The target, a TonB C-terminal domain-containing protein from Hymenobacter sp. DG25B (possibly a single domain of it), has the sequence: MRQNYQTYQSLASTVTLRFRIIIMPDGSIKSSDLLDKEFSTDGTEYSSESSLLLEKEARKAIGTLRFAPANRQDTLLLPMKFNIQ

The starting antibody Fv has the sequence: VH: EVQLQESGPSLVKPSQTLSLTCSVTGDSASTFALSWIRKFPGNKLEYMGYISRSGSTYYHPSLKSRISITRDTSKNQYYLQLNSVTTEDTATYYCARYPGDYWGQGTSVTVSS VL: DIVLTQSPATLSVTPGDSVSLSCRASQSIDDDLHWYQQKSHESPRLLIKYASESLSGIPSRFSGSGSGTDFTLSINSVETEDFGMYFCQQKLDDPLTFGGGTKLEIK

Predicted starting complex, target first:
Amino acid sequence: MRQNYQTYQSLASTVTLRFRIIIMPDGSIKSSDLLDKEFSTDGTEYSSESSLLLEKEARKAIGTLRFAPANRQDTLLLPMKFNIQ
Amino acid sequence: EVQLQESGPSLVKPSQTLSLTCSVTGDSASTFALSWIRKFPGNKLEYMGYISRSGSTYYHPSLKSRISITRDTSKNQYYLQLNSVTTEDTATYYCARYPGDYWGQGTSVTVSS
Amino acid sequence: DIVLTQSPATLSVTPGDSVSLSCRASQSIDDDLHWYQQKSHESPRLLIKYASESLSGIPSRFSGSGSGTDFTLSINSVETEDFGMYFCQQKLDDPLTFGGGTKLEIK
């Protein structure tokens, strides 16, 4: 096995990105906006570089979402939680 | 729609604490983190930090020793404190929806004897 | 810190001209470059996010391009309401930083 095998899992090391997604009646995304970023700890110690990369990954993932058509514009408040070890 | 309004003193003496308030009104006031950003004479902008919906904070490293961002959720008000100010803290101060896509009108603060 | 350098510092034009504003990053920031407009006595307004992403409510004459270190904001057929300051911002790395601005003024 790998010599360092010991993997330390920290459940306190997370970041939550909260997006507001505006969805047009045809199901397409009009806009997505990151409105909140919250670390499970005080947020000043982690690895803001890692969280910025995760913001980019989250934005990419949102771009893959597909929504059913509806009679009006909708707003989705989407929390996305990530481990930041 | 949401509105952001900064308020506080326009003149502060060196070594004192600058205290500003951001009042938030409107339908979505509780859906976003709140940022503080300042614009120096000469048009240089500095992102000072933000407070998340849960009250977690992030501060610019150069300000971390003297900045505090707090809030009162019952009033939808957010507060900036900057301790031990110098003339170099003279700026227009803005609160903004995180990460900075919608800004208040700004309040001008001069630090002078 | 990632330094953003905007040029020119001032751009004097006649309404109807088409112009380009430059922002260069001290290191690659991929597409994490955002453009703001600030008119005299007003708050900054977001024009373009992620280098080229259009925003609802912003006139189509504004467009952005570039990636990596070299970015451009283009204004096709400048209107009188467009005069003011333009800033670029990066959100890739802390501390978040802004460019020094380009003043767009009437000739």

The site spans target strands (R18, R20 and S32 to F39), nearby loop residues and a helical face from E49 to R59. The heavy chain lies mainly against the strands, and the light chain reaches the helix. Numbering is sequential along each chain, and residues without a chain label belong to the target. Each variant is compared with the template, the best design up to that point. All structures and binding effects are a model's predictions, presumably reasonable but unmeasured.

With heavy-chain A33F, the binder is predicted to hold the target less firmly. This CDR-H1 alanine packs on D36 and forms a backbone hydrogen bond with L35. Phenylalanine reaches K37 but loses that bond, and heavy-chain F32 leaves L35, suggesting that the ring is too bulky to sit against the strand.

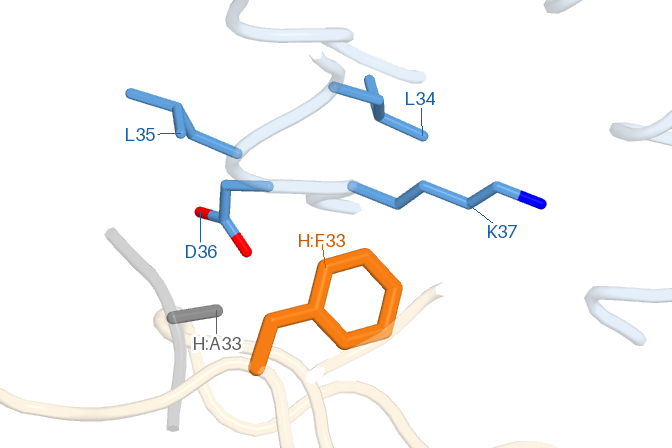
Heavy-chain A33F, with the old side chain gray, the new one orange and target L34 to K37 blue. The close-ups each come from a single predicted structure, whose polar contacts are dashed; the text counts only contacts that most of the models share.

All told, the heavy-chain S52R variant is expected to bind more weakly. Arginine keeps this CDR-H2 serine's packing on E38 and bonds to the K37 backbone, but forms no salt bridge. The pose shifts and heavy-chain Y98 leaves L34 and K37, so the long side chain probably costs more than it adds.

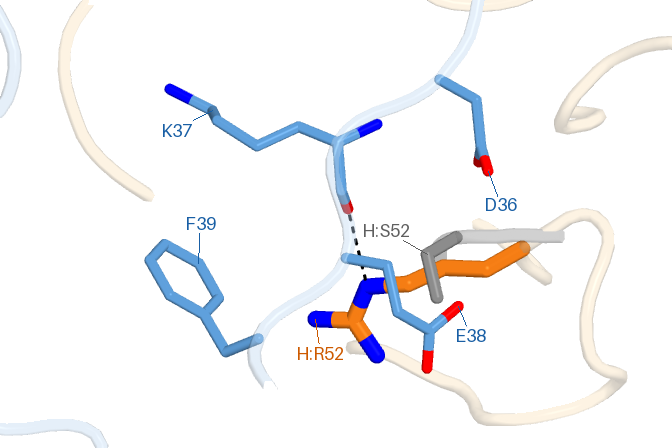
Heavy-chain S52R beside target D36 to F39.

Applied to the template, heavy-chain S56K favors binding in the model. The serine, also in CDR-H2, only grazes the target, whereas lysine forms a salt bridge with E38 and a hydrogen bond to the F39 backbone. The pose adjusts, letting heavy-chain Y58 bond to that backbone too and light-chain Y50 to E55. Length and positive charge appear to suit this position, and the variant becomes the template.

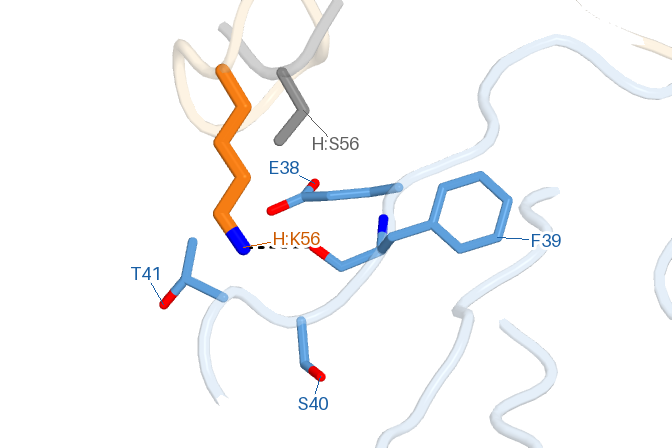
Heavy-chain S56K beside target E38 to T41.

With heavy-chain S52N, the predicted hold is looser. Asparagine hydrogen-bonds to E38 and the K37 backbone, but the pose moves, heavy-chain Y50 loses its own bond to that backbone, and heavy-chain K56 stops packing on E38. Even modest enlargement of the serine seems to disturb its neighbors.

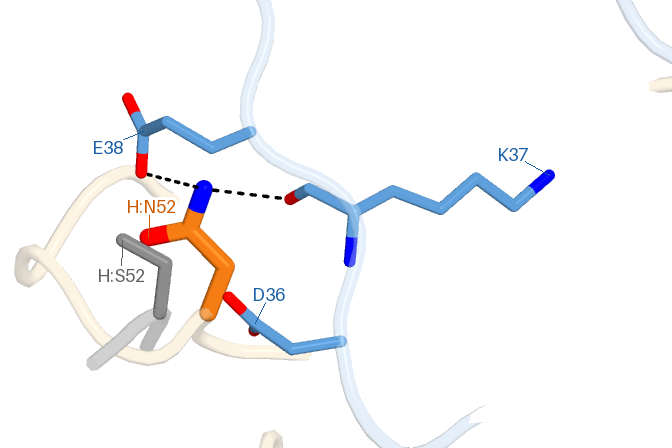
Heavy-chain S52N beside target D36, K37 and E38.

The heavy-chain F32D variant is predicted to bind far more weakly. The CDR-H1 phenylalanine packs on L35, which aspartate hardly reaches. The heavy-chain A33 backbone bond and heavy-chain K56 salt bridge also disappear. In this template, removing the nonpolar contact without compensation apparently loosens the hold along the strand.

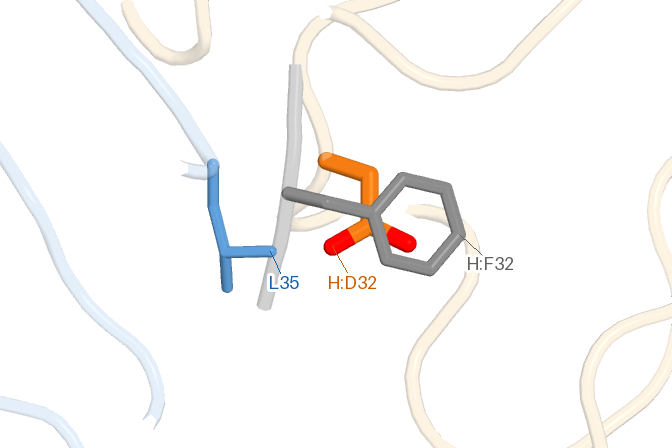
Heavy-chain F32D beside target L35.

Light-chain D94F improves computed binding and is carried forward. In the current pose, neither side chain at this CDR-L3 position touches the target steadily. Heavy-chain Y58 gains packing on G43 while heavy-chain R53 loses packing on D36, but these changes do not clearly explain the gain.

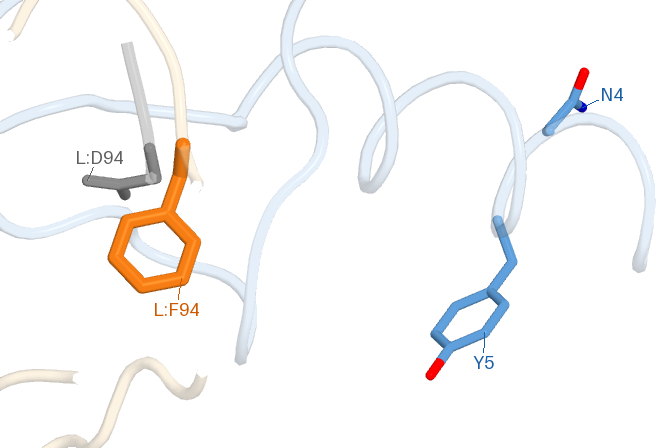
Light-chain D94F with target N4 and Y5.

With heavy-chain Y98N, the modelled binder holds the target less firmly. The CDR-H3 tyrosine lies along L34 to K37, while asparagine touches only L35, and heavy-chain F32 and R97 lose contact with that leucine. A broad ring probably covers this stretch better than a short amide can.

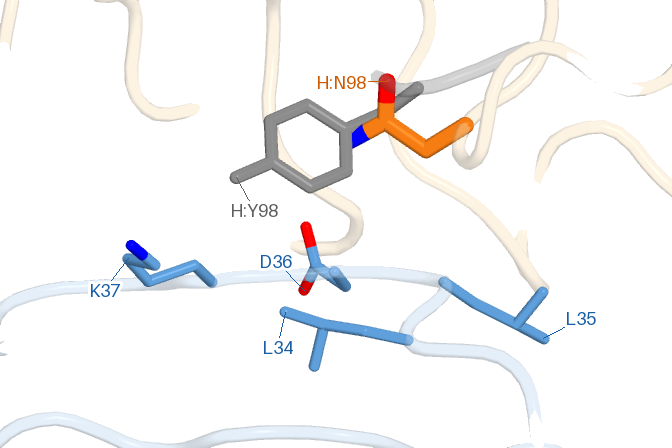
Heavy-chain Y98N beside target L34 to K37.

Overall, the light-chain D32E variant is expected to bind no differently, and the template stays. Both acids at this CDR-L1 position sit near E55, so the extra length leaves the like-charge pairing unresolved.

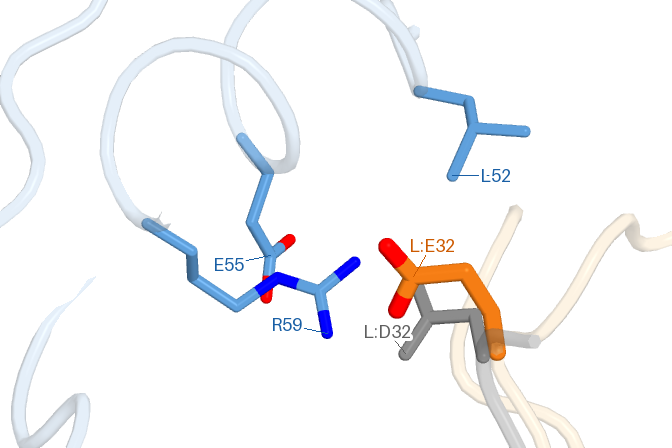
Light-chain D32E beside target L52, E55 and R59.

Applied together, heavy-chain F32D and light-chain L92G and D93I favor predicted binding, and all three enter the template. Heavy-chain D32 again gives up packing on L35, but now forms a salt bridge with R20. In CDR-L3, the substitutions relinquish packing on S48 and L52, while light-chain D32 settles against L52. The new salt bridge may explain why the aspartate is now tolerated, although the background has changed and no single substitution can be credited.

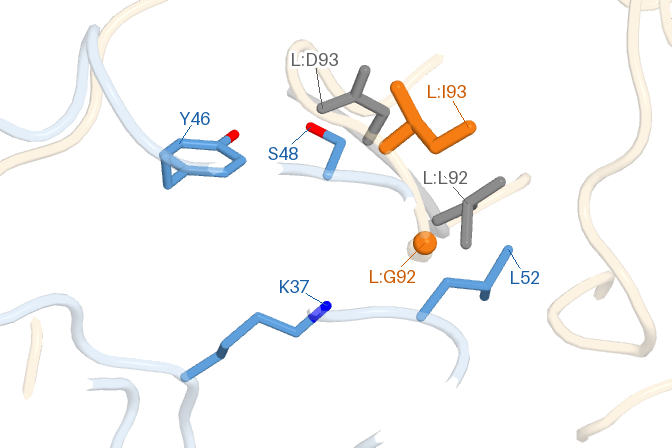
Light-chain L92G and D93I with target K37, Y46, S48 and L52.

With heavy-chain R97F and light-chain D30E and D32N, the predicted hold is firmer, and this variant becomes the template. Phenylalanine makes no steady contact but removes a CDR-H3 positive charge near R20, which now pairs with heavy-chain D101. Light-chain E30 keeps the salt bridge with K56 and packs on L52 and L53. Light-chain N32 replaces the like-charge pairing with a hydrogen bond to E55, which glutamate did not achieve. Relief of repulsion on both chains is a plausible explanation, though the contributions cannot be separated.

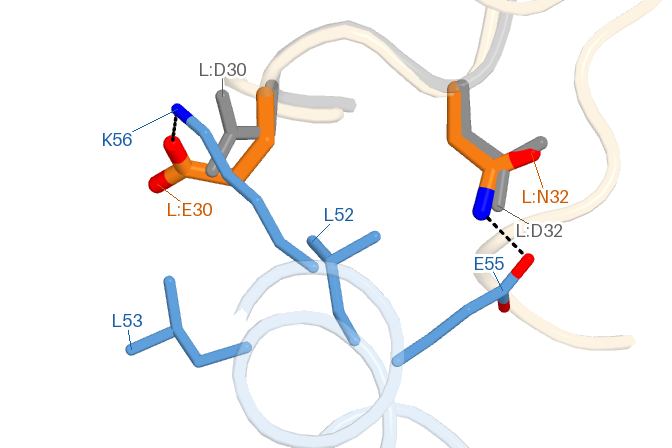
Light-chain D30E and D32N beside target L52, L53, E55 and K56.

The variant combining heavy-chain D101W with light-chain D31L and Y50T is computed to bind more weakly. Tryptophan packs on D33 and L35 and bonds to the L34 backbone, but sacrifices the R20 salt bridge. Light-chain L31 cannot pair with R59, light-chain T50 loses the tyrosine's contacts with E55 and R59, and light-chain E30 releases K56. These losses seem to outweigh the new packing and a salt bridge from light-chain K91 to E55.

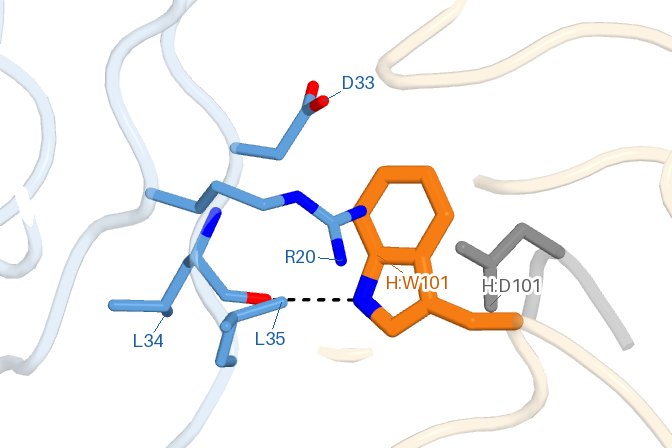
Heavy-chain D101W beside target R20, D33, L34 and L35.

Applied to the template, heavy-chain A33G, S52L and Y58S strongly disfavor binding in the model. Glycine loses the packing on D36, leucine cannot hydrogen-bond to E38, and serine abandons the tyrosine's contacts with F39 and G43. The pose shifts, breaking the bonds from heavy-chain Y50 and R53 to the strand. The combination probably removes too much of what positions CDR-H2.

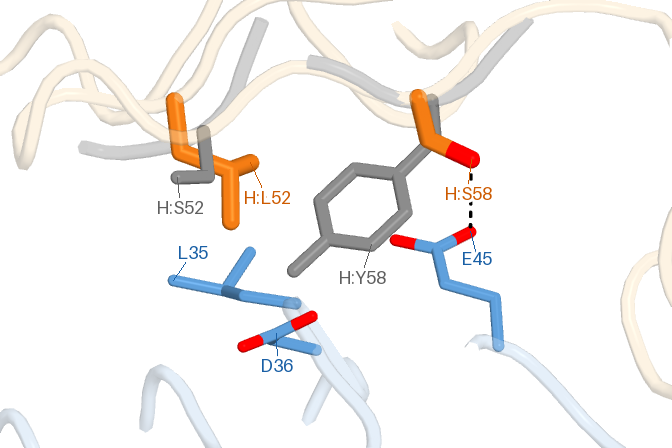
Heavy-chain Y58S and S52L with target L35, D36 and E45, the old binder laid onto the new pose.

With heavy-chain R53I, the binder is expected to hold the target about as firmly, and the template is unchanged. Isoleucine removes a like charge near R18, packs on R18, L35 and D36, and preserves the backbone hydrogen bond to D36. Heavy-chain Y58 loses its packing on G43, which may offset these gains.

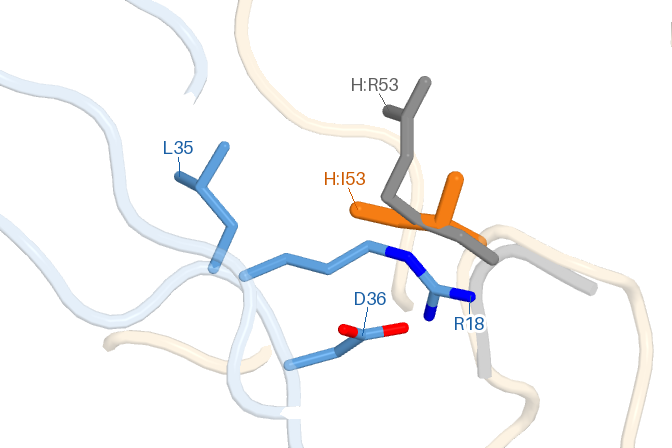
Heavy-chain R53I beside target R18, L35 and D36.

All told, the variant with heavy-chain Y50F and Y58M and light-chain Y50L is predicted to bind far more weakly. The three tyrosines hydrogen-bond to the K37 backbone, the F39 backbone and E55, respectively, and none of the replacements has a hydroxyl. The model cannot place this variant reliably, so its contacts are unknown and the role of the lost hydroxyls is an inference.

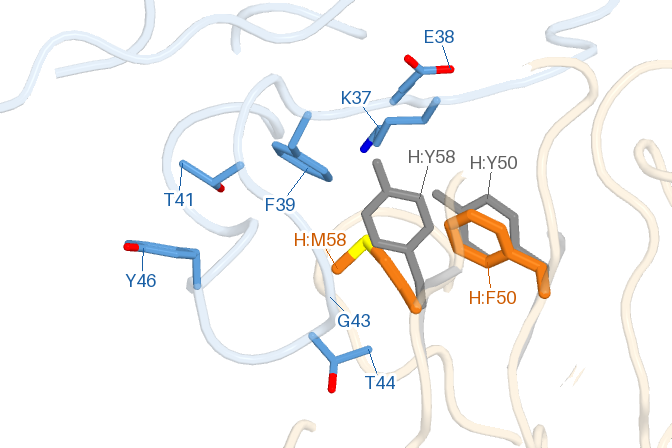
Heavy-chain Y58M and Y50F near target K37, E38, F39 and G43, the variant laid onto the earlier design's pose.

Heavy-chain A33T is roughly neutral for computed binding and is not kept. Threonine retains the packing on D36 and adds hydrogen bonds to D36 and the L35 backbone, without evident benefit. The position seems to accommodate a small branched side chain more readily than a ring.

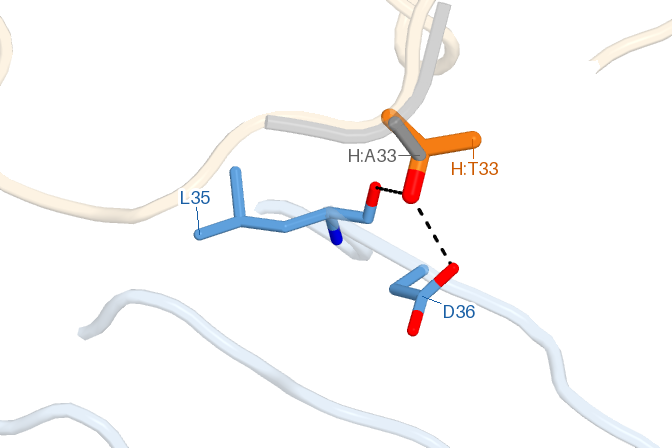
Heavy-chain A33T beside target L35 and D36.

The best design carries heavy-chain F32D, S56K and R97F and light-chain D30E, D32N, L92G, D93I and D94F. It is predicted to bind far better than the start, with a confidently modelled interface in which light-chain I93 packs on L52 and light-chain F94 on F39. Its sequence is: VH: EVQLQESGPSLVKPSQTLSLTCSVTGDSASTDALSWIRKFPGNKLEYMGYISRSGKTYYHPSLKSRISITRDTSKNQYYLQLNSVTTEDTATYYCAFYPGDYWGQGTSVTVSS VL: DIVLTQSPATLSVTPGDSVSLSCRASQSIEDNLHWYQQKSHESPRLLIKYASESLSGIPSRFSGSGSGTDFTLSINSVETEDFGMYFCQQKGIFPLTFGGGTKLEIK

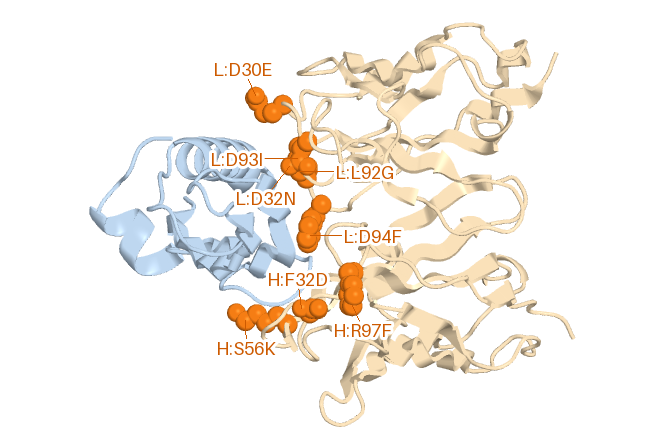
The final complex, with the target pale blue, the binder pale orange and side chains that differ from the start as orange spheres.

Along the target's strand, the predictions favor small residues at heavy-chain 33 and 52, a lysine at heavy-chain 56 reaching E38 and the F39 backbone, and an aromatic ring at heavy-chain 98 covering L34 and L35. Heavy-chain 53 accepts arginine or isoleucine, both preserving the backbone bond to D36, and phenylalanine is preferred to aspartate at light-chain 94.

On evidence from combined substitutions, they also favor hydrogen-bonding tyrosines at heavy-chain 50 and 58 and light-chain 50, acids at heavy-chain 101 and light-chain 30 and 31 facing R20, K56 and R59, and a neutral amide at light-chain 32 beside E55. They argue against bulk at heavy-chain 33 or 52, giving up L35 packing without compensation, trading salt bridges for nonpolar surface and, more tentatively, like charges near R20 and E55.